# An antibody interface on bacterial DNA polymerase subunit beta

A phenylalanine on a helix marks the middle of this site on bacterial DNA polymerase subunit beta. Other hydrophobic side chains flank it, and charged residues line the edges. All structures and binding effects here are computed estimates, which only experiments could confirm.

Target sequence (possibly a single domain): MWKRNGLGEKEMKRQEIIRKILENEKNIRDLGVETLFLFGSAVRGDLLPESDIDILVSFAVPADYRKYINLKFFLEEILDRPVDLVMESALKPRIRKKVESEMIRVA

Starting antibody Fv: VH: EVQLQQSGAELVKPGASVKLSCTASGFDFTKLSMHWVKQRPEKGLEWIGRIAVIVGIIKYDPKFQDKATITADTSSNTAYLQLSSLTSEDTAVYYCAGSKYGQIEYWGQGTTLTVSS VL: DIQMTQSPASLSASVGETVTITCRASGNIKGYLAWYQQKQGKSPQLLVYNANILADGVPSRFSGSGSGTQYSLKINSLQPEDFGSYYCQHYSYRLDTFGGGTKLEIK

Predicted complex (target, then binder):
């Protein structure tokens, strides 16, 4: 497929992900975001083609389900990759230490 | 409260092009994704594509990649669907639809396109 | 790209009966599935989103369920106004593909 091969065959580098998020920072803030962090394989540099980009979010006001969904799909639109969006309040204790040790703030 | 108003019916000849429009009101147009959906007589719904208005990113179903062109004009709150090289297979009702970055929530009234020699 | 298989293609039922319509995805759509109702000569309308959440104003006799690749719409105690066509649609990633539809007719 003509369009999918160009992006799907290349690993998205961490710097490209950060650039796309920064270019859209105002739109992301307008969706109610207080902070965004990148974690997982994208931070460690082992992101595989078509793999999820792991993002941790906090909202400025306690988020309803619609805010979460709107942000998830907006991020997928601009990154052209699946996004595993995790709310900070939903981060499970058993993985919290690992996520916090590797995460980087991107908004 | 979002309302989508589509342009009127079109009768066109094979080989021509047509541009259908859909004007949004009742919400900030830039916060919508605008979708186009085809429905041939006695057939189901076919998703053509969408435009995420504020960022200008467009996605098409591969079946329509070479047939359809989706655009939006934020100054007029209007999304457009251009269909090229029309054939009888393009005879259908075309819906515009709107979403807030998830499921489609709002539908226009549909525009009937008839391609006849 | 994910394909949606909707069944049955048509269904005859009497007022008061309970019916179930199904959609199967060719890959995991993670619950990002909506159901639409289209009455003859009218535009489609949203019934259910995210697999199991009723849209505003939709009667409680409608319910959605499912996960992964298998999803259902159930209509309890059919009313005369429920006859028409029903479509599922996934919006899990990149494309927003519809199922083939189910025409629900009065017996």
């Amino acid at each position: 497929m003509w369009k999918r091969n160009g992006l799907g065959e290349k690993e998205m580098k961490r710097q490209e992900i950060i650039r796309k998020i920064l270019e859209n920072e105002k739109n992301i803030r307008d969706l109610g975001v207080e902070t965004l962090f990148l974690f997982g394989s994208a931070v460690r540099g082992d992101l595989l083609p078509e793999s999820d980009i792991d993002i941790l979010v906090s909202f400025a006001v306690p988020a309803d389900y619609r805010k979460y969904i709107n942000l998830k799909f907006f991020l997928e639109e601009i990154l052209d990759r699946p996004v595993d969006l995790v709310m900070e309040s939903a981060l499970k204790p058993r993985i919290r230490k690992k996520v916090e040790s590797e995460m980087i703030r991107v908004a | 409260e979002v309302q989508l108003q589509q342009s009127g019916a079109e009768l066109v000849k094979p080989g021509a092009s047509v541009k259908l429009s859909c004007t949004a009101s009742g919400f900030d147009f830039t916060k919508l994704s605008m979708h186009w959906v085809k429905q041939r007589p006695e057939k189901g719904l076919e998703w053509i594509g969408r435009i995420a208005v504020i960022v200008g990113i467009i996605k098409y179903d591969p079946k329509f990649q070479d047939k359809a062109t989706i655009t939006a004009d934020t100054s007029s709150n209007t999304a457009y669907l251009q269909l090229s090289s029309l054939t009888s297979e393009d005879t259908a009702v075309y819906y515009c639809a709107g979403s807030k970055y998830g499921q489609i929530e709002y539908w226009g009234q549909g525009t009937t396109l008839t391609v006849s020699s | 790209d994910i394909q949606m298989t909707q069944s049955p293609a048509s269904l005859s039922a009497s007022v008061g009966e309970t019916v179930t319509i199904t959609c199967r995805a060719s890959g995991n759509i993670k619950g990002y599935l909506a159901w639409y109702q289209q009455k003859q000569g009218k535009s489609p309308q949203l019934l259910v989103y995210n697999a199991n959440i009723l849209a505003d104003g939709v009667p409680s006799r409608f319910s959605g369920s499912g996960s992964g690749t298998q999803y259902s719409l159930k209509i309890n105690s059919l009313q005369p106004e429920d006859f028409g066509s029903y479509y599922c649609q996934h919006y899990s990633y990149r494309l927003d593909t519809f199922g083939g539809g189910t025409k629900l007719e009065i017996k």

The prefixes H: and L: mark the antibody's heavy and light chains, each numbered sequentially, and residues without a prefix belong to the target. Each step mutates the working design, the best so far, and is compared with it.

## CDR-H2 and the surrounding contacts

Step 1 changes H:valine 55 to alanine, H:lysine 100 to arginine and L:tyrosine 32 to glycine. Put simply, the binder is predicted to hold the target far less tightly. In the starting design, H:Val55 rests against Phe74, H:Lys100 grazes Asn70, and L:Tyr32 covers Ile69, Lys72 and Phe73. The variant has no reliable pose. Lost hydrophobic surface is a plausible cause, though no single mutation can be blamed.

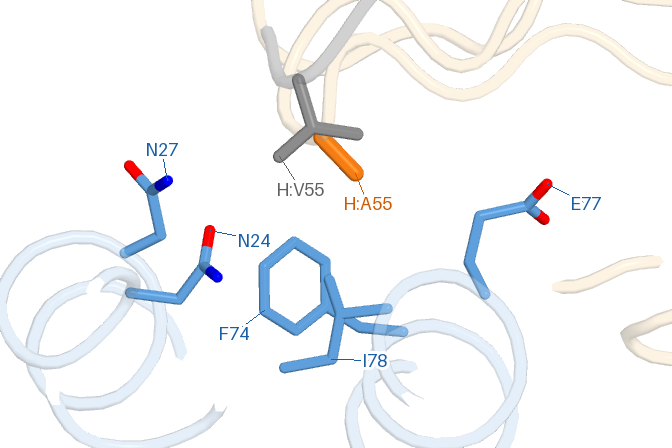
H:valine 55 to alanine, overlaid on the earlier pose near Phe74, Glu77 and Ile78, with the old side chain gray, the new one orange and target residues blue. In every panel, a dashed line is a polar contact in that particular model; only those that persist from model to model count as bonds in the text.

Step 2 changes H:glutamate 105 to glutamine, L:tyrosine 32 to tryptophan and L:tyrosine 93 to lysine. These substitutions sharply reduce predicted affinity, and the pose becomes uncertain. Glutamine lacks the charge for H:Glu105's salt bridge with Arg66, and tryptophan needs more room than tyrosine. Lysine removes a ring that lies along Asp80, Arg81 and Pro82 and hydrogen-bonds to the Asp80 backbone. Any of these could matter.

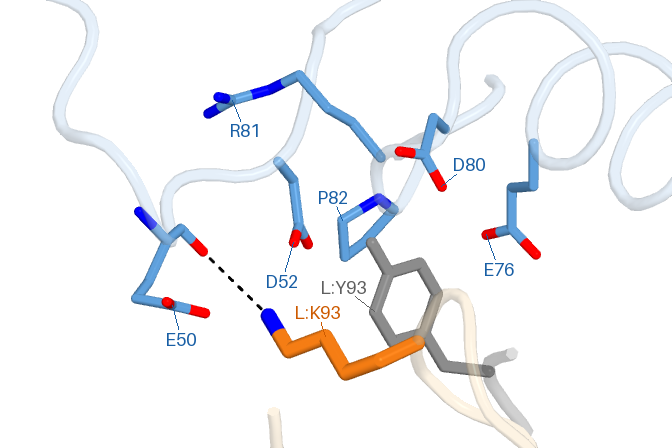
L:tyrosine 93 to lysine, with Asp80, Arg81 and Pro82.

Step 3 changes H:isoleucine 54 to histidine. The predicted outcome is a large loss of affinity. H:Ile54, in CDR-H2, leans on Asn27, whereas the histidine variant cannot be placed with confidence. A branched aliphatic side chain probably fits here better than a polar ring.

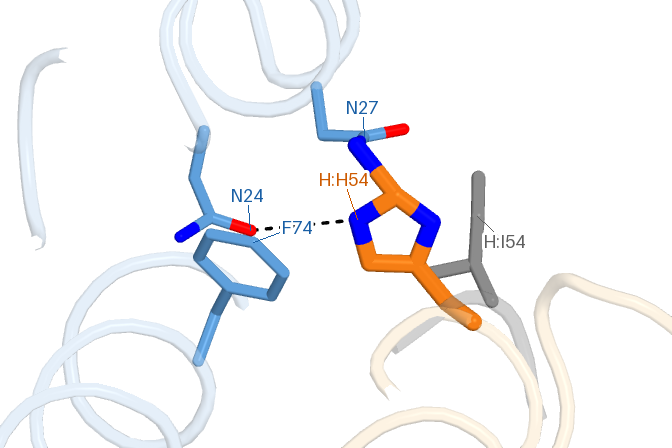
H:isoleucine 54 to histidine, with Asn24, Asn27 and Phe74.

## CDR-L3 and CDR-H3

Step 4 changes L:tyrosine 91 to arginine. In the modelled complex, the variant binds about as favorably as the working design. Arginine keeps the contact with Phe73, as its long chain and flat tip can lie against a ring. The pose shifts: H:Val55 moves from Phe74 to Ile78, and H:Ile57 leaves Glu77 and Ile78. Meanwhile, L:Asn50 reaches Ile69 and L:Tyr93 hydrogen-bonds to Glu50. Gains and losses seem to cancel, and the starting design stays.

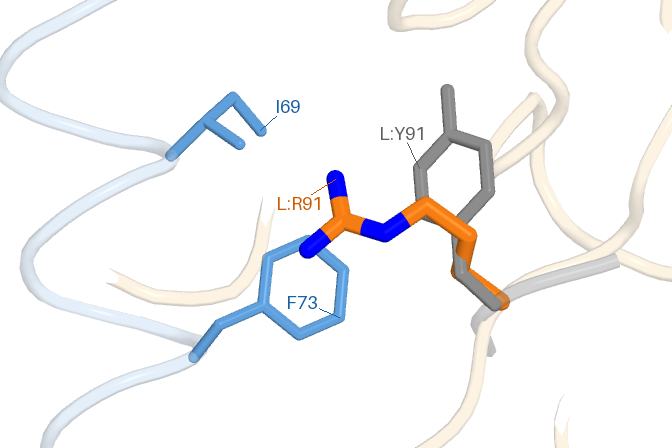
L:tyrosine 91 to arginine, with Ile69 and Phe73.

Step 5 changes H:glycine 102 to isoleucine, L:serine 92 to arginine and L:tyrosine 93 to arginine. With these introduced, predicted binding is greatly weakened, and no dependable pose emerges. H:Gly102 and L:Ser92 both skim Phe73, so larger replacements may crowd it. The ring against the Asp80 to Pro82 loop is also gone.

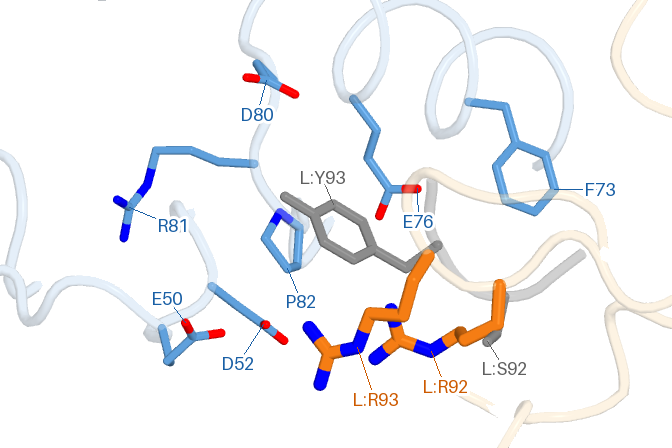
L:serine 92 and L:tyrosine 93 to arginine, with Phe73, Glu76, Asp80, Arg81 and Pro82.

Step 6 changes H:lysine 100 to isoleucine. Computed affinity shows a steep decline from the working design. The lysine only brushes Asn70, so direct contacts do not explain why the variant loses a credible pose. This position may help shape CDR-H3.

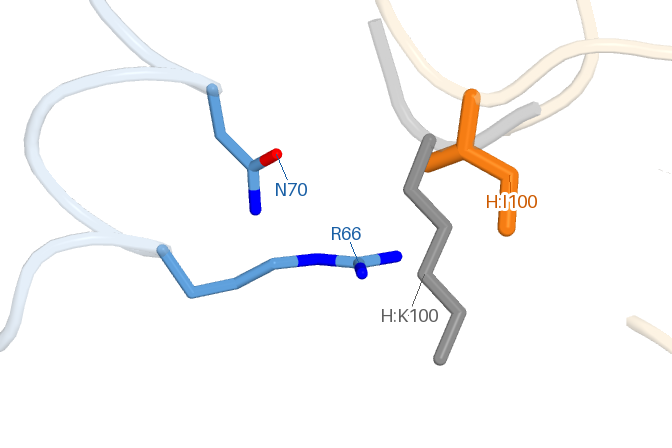
H:lysine 100 to isoleucine, with Arg66 and Asn70.

Step 7 changes H:isoleucine 54 to valine, H:tyrosine 101 to leucine and L:tyrosine 91 to asparagine. In short, the binder is expected to grip much less tightly, and its placement is unclear. Each mutation shrinks a contacting side chain: H:Ile54 on Asn27, H:Tyr101 on Asn70 and Phe74, and L:Tyr91 on Phe73. Together they may leave the helical surface poorly covered.

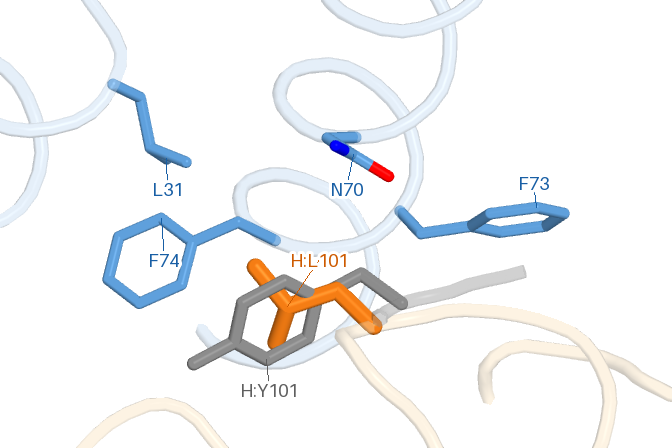
H:tyrosine 101 to leucine, with Leu31, Asn70, Phe73 and Phe74.

Step 8 changes H:lysine 100 to histidine, H:tyrosine 101 to phenylalanine and L:tyrosine 91 to arginine. The substitutions enhance predicted affinity, and all three enter the working design. H:Phe101 keeps Phe74 and trades Asn70 for Phe73, while H:His100 remains at the fringe of Asn70. L:Arg91 lies on Phe73 and now forms a salt bridge with Glu77.

Nearby, the H:Gly102 backbone gains a hydrogen bond to Asn70. L:Tyr93 exchanges its bond to the Asp80 backbone for one to Glu50 and settles against Glu76. Arginine alone was neutral in step 4, so the benefit appears to need one or both heavy-chain mutations.

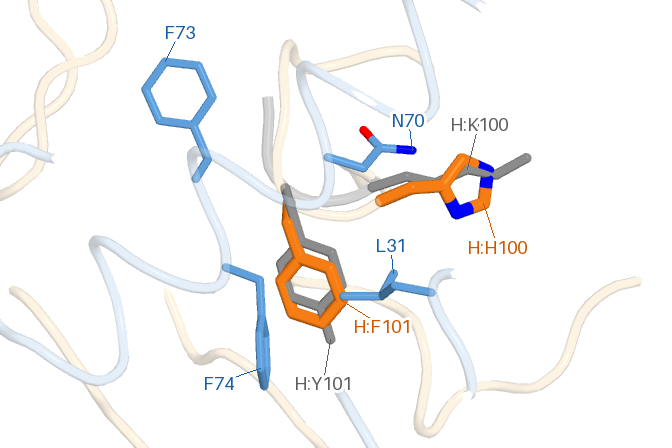
H:tyrosine 101 to phenylalanine and H:lysine 100 to histidine, with Leu31, Asn70, Phe73 and Phe74.

Step 9 changes H:glycine 102 to histidine, L:tyrosine 32 to serine and L:arginine 91 to threonine. The prediction is a heavy loss of affinity, with no trustworthy pose. Serine cannot span Lys72 and Phe73 as L:Tyr32 does, and threonine cannot form L:Arg91's salt bridge. Histidine may also disturb the backbone that bonds to Asn70.

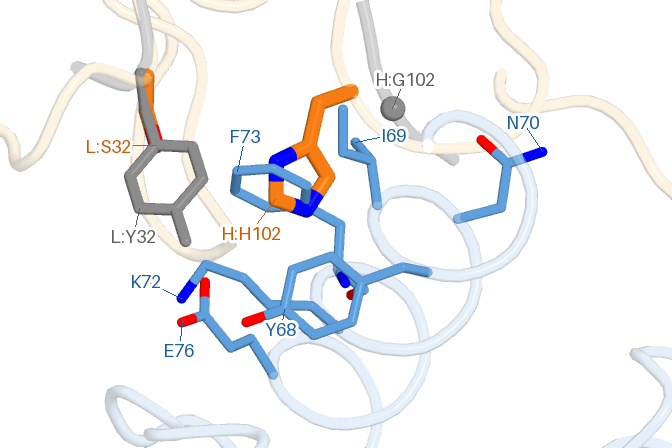
H:glycine 102 to histidine and L:tyrosine 32 to serine, overlaid on the earlier pose near Asn70, Lys72 and Phe73.

## The light-chain framework

Step 10 changes L:tyrosine 49 to asparagine. In the model, this variant binds less favorably than the working design. The framework tyrosine touches Ile69, but asparagine makes no lasting target contact. H:Phe101 slips from Phe73 toward Leu31, and H:Gly102 loses its bond to Asn70. H:Val55 moves to Ile78 as H:Ile54 takes over Phe74. These scattered shifts suggest that the tyrosine helps position the binder as a whole.

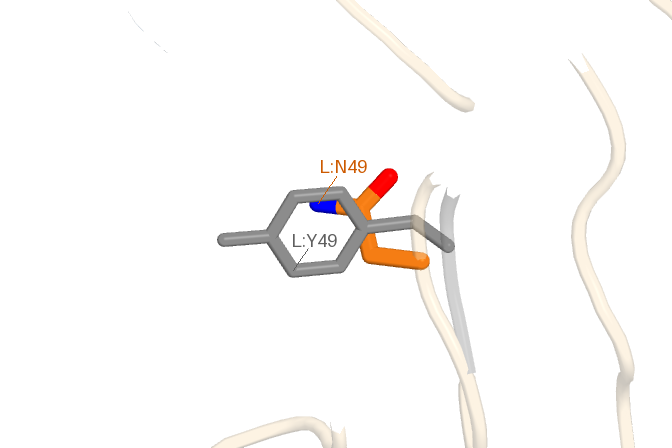
L:tyrosine 49 to asparagine, with the old binder overlaid on the new pose and no target residue near enough to draw.

## The loops around Phe73 and Pro82

Step 11 changes H:histidine 100 to glutamine, H:phenylalanine 101 to tyrosine and L:arginine 91 to tyrosine. Once they are introduced, predicted binding is much weaker and the pose unresolved. L:Tyr91 cannot keep the salt bridge with Glu77. However, both tyrosines are starting residues, so this variant differs from the well-placed starting design only by H:Gln100. That again suggests position 100 is sensitive, despite its slight contact with Asn70.

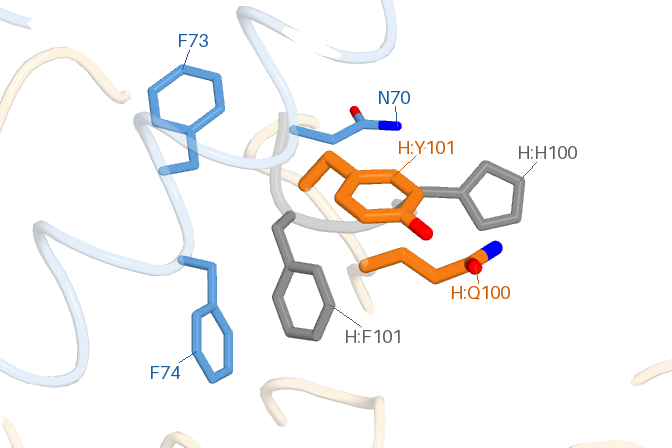
H:phenylalanine 101 to tyrosine and H:histidine 100 to glutamine, with Asn70, Phe73 and Phe74.

Step 12 changes L:tyrosine 93 to histidine. Computed affinity improves on the working design, and the mutation is kept. Histidine retains the packing against Glu76, Asp80, Arg81 and Pro82. The hydrogen bond to Glu50 goes, but the residue's own backbone now bonds to Glu76. Elsewhere, H:Phe101 loses Phe73. The smaller ring may let CDR-L3 sit closer to the helix.

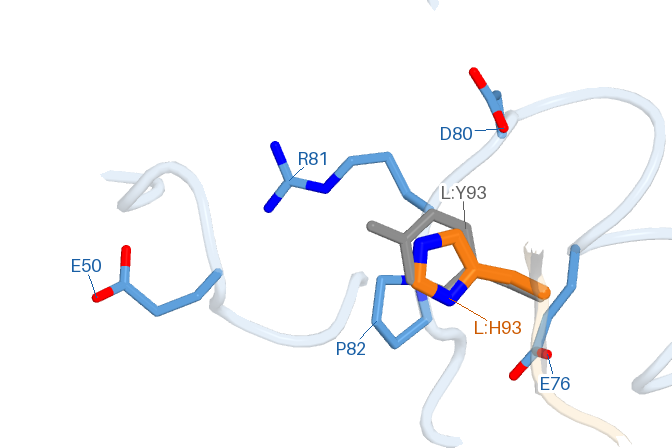
L:tyrosine 93 to histidine, with Glu50, Glu76, Asp80, Arg81 and Pro82.

Step 13 changes H:glycine 56 to aspartate, H:phenylalanine 101 to tyrosine and H:glutamine 103 to proline. Put simply, the binder is predicted to stick more tightly, and all three carry forward. H:Tyr101 adds Asn70 and Phe73 to phenylalanine's contacts with Leu31 and Phe74. L:Tyr32 regains Ile69 as L:Tyr49 leaves it.

Position 103 stays peripheral, brushing Ile69 and Asn70 instead of Arg66 and Ile69, although proline may stiffen CDR-H3. Position 56 has no steady target contact before or after. The credit cannot be divided among the three.

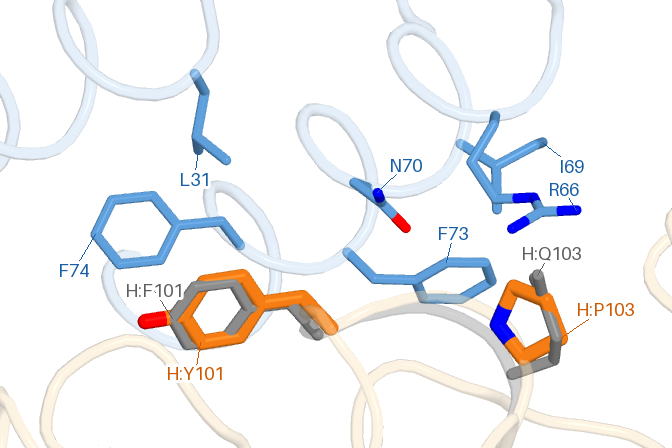
H:phenylalanine 101 to tyrosine and H:glutamine 103 to proline, with Leu31, Ile69, Asn70, Phe73 and Phe74.

Step 14 changes H:tyrosine 101 to arginine, L:tyrosine 32 to leucine and L:aspartate 56 to proline. These substitutions greatly reduce expected affinity and leave no convincing pose. L:Asp56 only skirts Arg66, but both tyrosines pack against Phe73 and its neighbors. Losing their rings, and placing a charge by Leu31 and Phe74, is the likelier explanation.

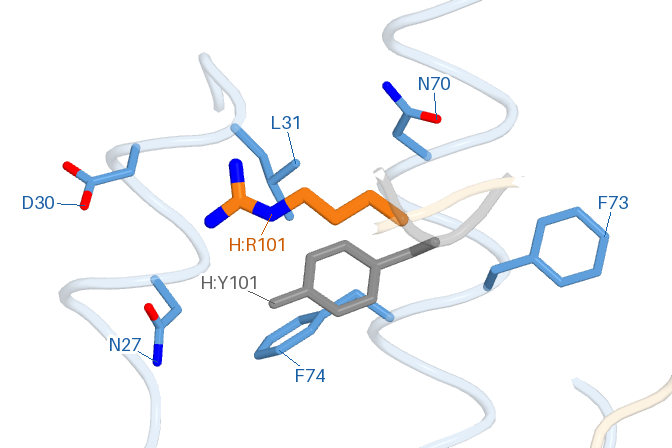
H:tyrosine 101 to arginine, with Leu31, Asn70, Phe73 and Phe74.

Step 15 changes H:proline 103 to glutamate, L:arginine 91 to tyrosine and L:histidine 93 to tyrosine. The predicted result is a large drop in affinity. H:Glu103 gains a salt bridge with Arg66, and L:Tyr93 bonds to the Asp80 backbone. However, L:Tyr91 keeps Phe73 without the Glu77 bridge, position 93 loses Glu76, and H:Gly102 loses its bond to Asn70. The new peripheral contacts apparently cannot offset these losses along the helix.

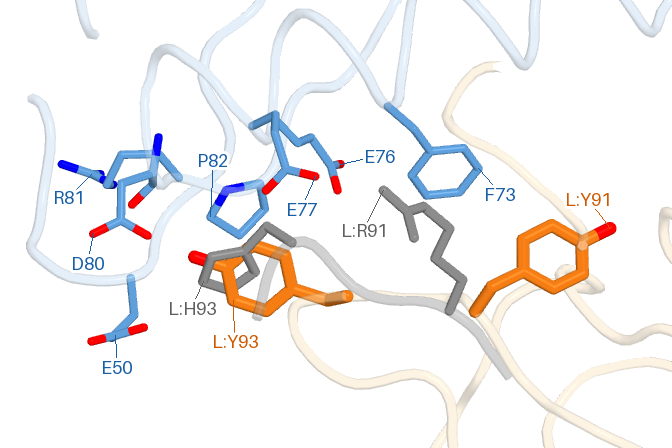
L:histidine 93 and L:arginine 91 to tyrosine, with Phe73, Glu76, Glu77, Asp80 and Pro82.

## The whole interface

The best design comes from step 13. It carries H:Asp56, H:His100, H:Pro103, L:Arg91 and L:His93, with H:Tyr101 restored. Its interface is confidently modelled, and it is predicted to bind far better than the start.

Final sequence: VH: EVQLQQSGAELVKPGASVKLSCTASGFDFTKLSMHWVKQRPEKGLEWIGRIAVIVDIIKYDPKFQDKATITADTSSNTAYLQLSSLTSEDTAVYYCAGSHYGPIEYWGQGTTLTVSS VL: DIQMTQSPASLSASVGETVTITCRASGNIKGYLAWYQQKQGKSPQLLVYNANILADGVPSRFSGSGSGTQYSLKINSLQPEDFGSYYCQHRSHRLDTFGGGTKLEIK

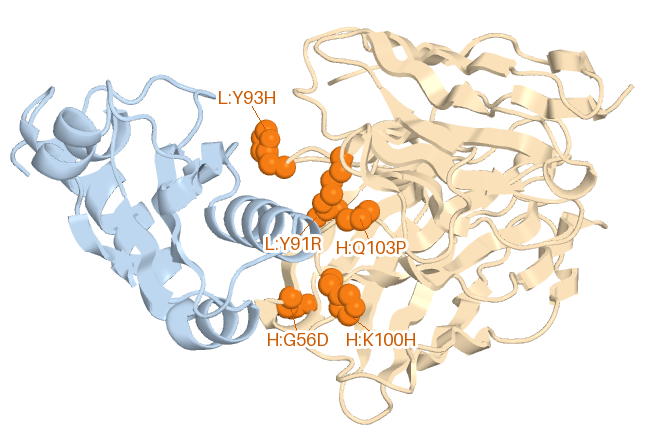
The final complex, with the target pale blue, the binder pale orange and side chains that differ from the start as orange spheres.

The predictions favor aromatic cover around Phe73, with H:Tyr101 reaching Leu31 and Phe74 and L:Tyr32 reaching Ile69 and Lys72. L:Arg91 suits the spot between Phe73 and Glu77, given the accompanying CDR-H3 mutations. At L:93, a compact histidine fits against Glu76, Arg81 and Pro82. Aliphatic H:Ile54 and H:Val55 meet Asn27 and Phe74, and the H:Gly102 backbone bonds to Asn70.

Around this center, the favored design pairs opposite charges: H:Lys31 with Asp30, H:Arg50 with Glu77, H:Lys59 with Asp80, H:Glu105 with Arg66 and L:Lys30 with Asp52. None of these pairs is tested alone.

The predictions argue against histidine at H:54, asparagine at L:49, and isoleucine or probably glutamine at H:100. Replacing L:Tyr32, enlarging H:Gly102 and removing the ring at H:101 also look unfavorable, though that evidence comes only from combined mutations.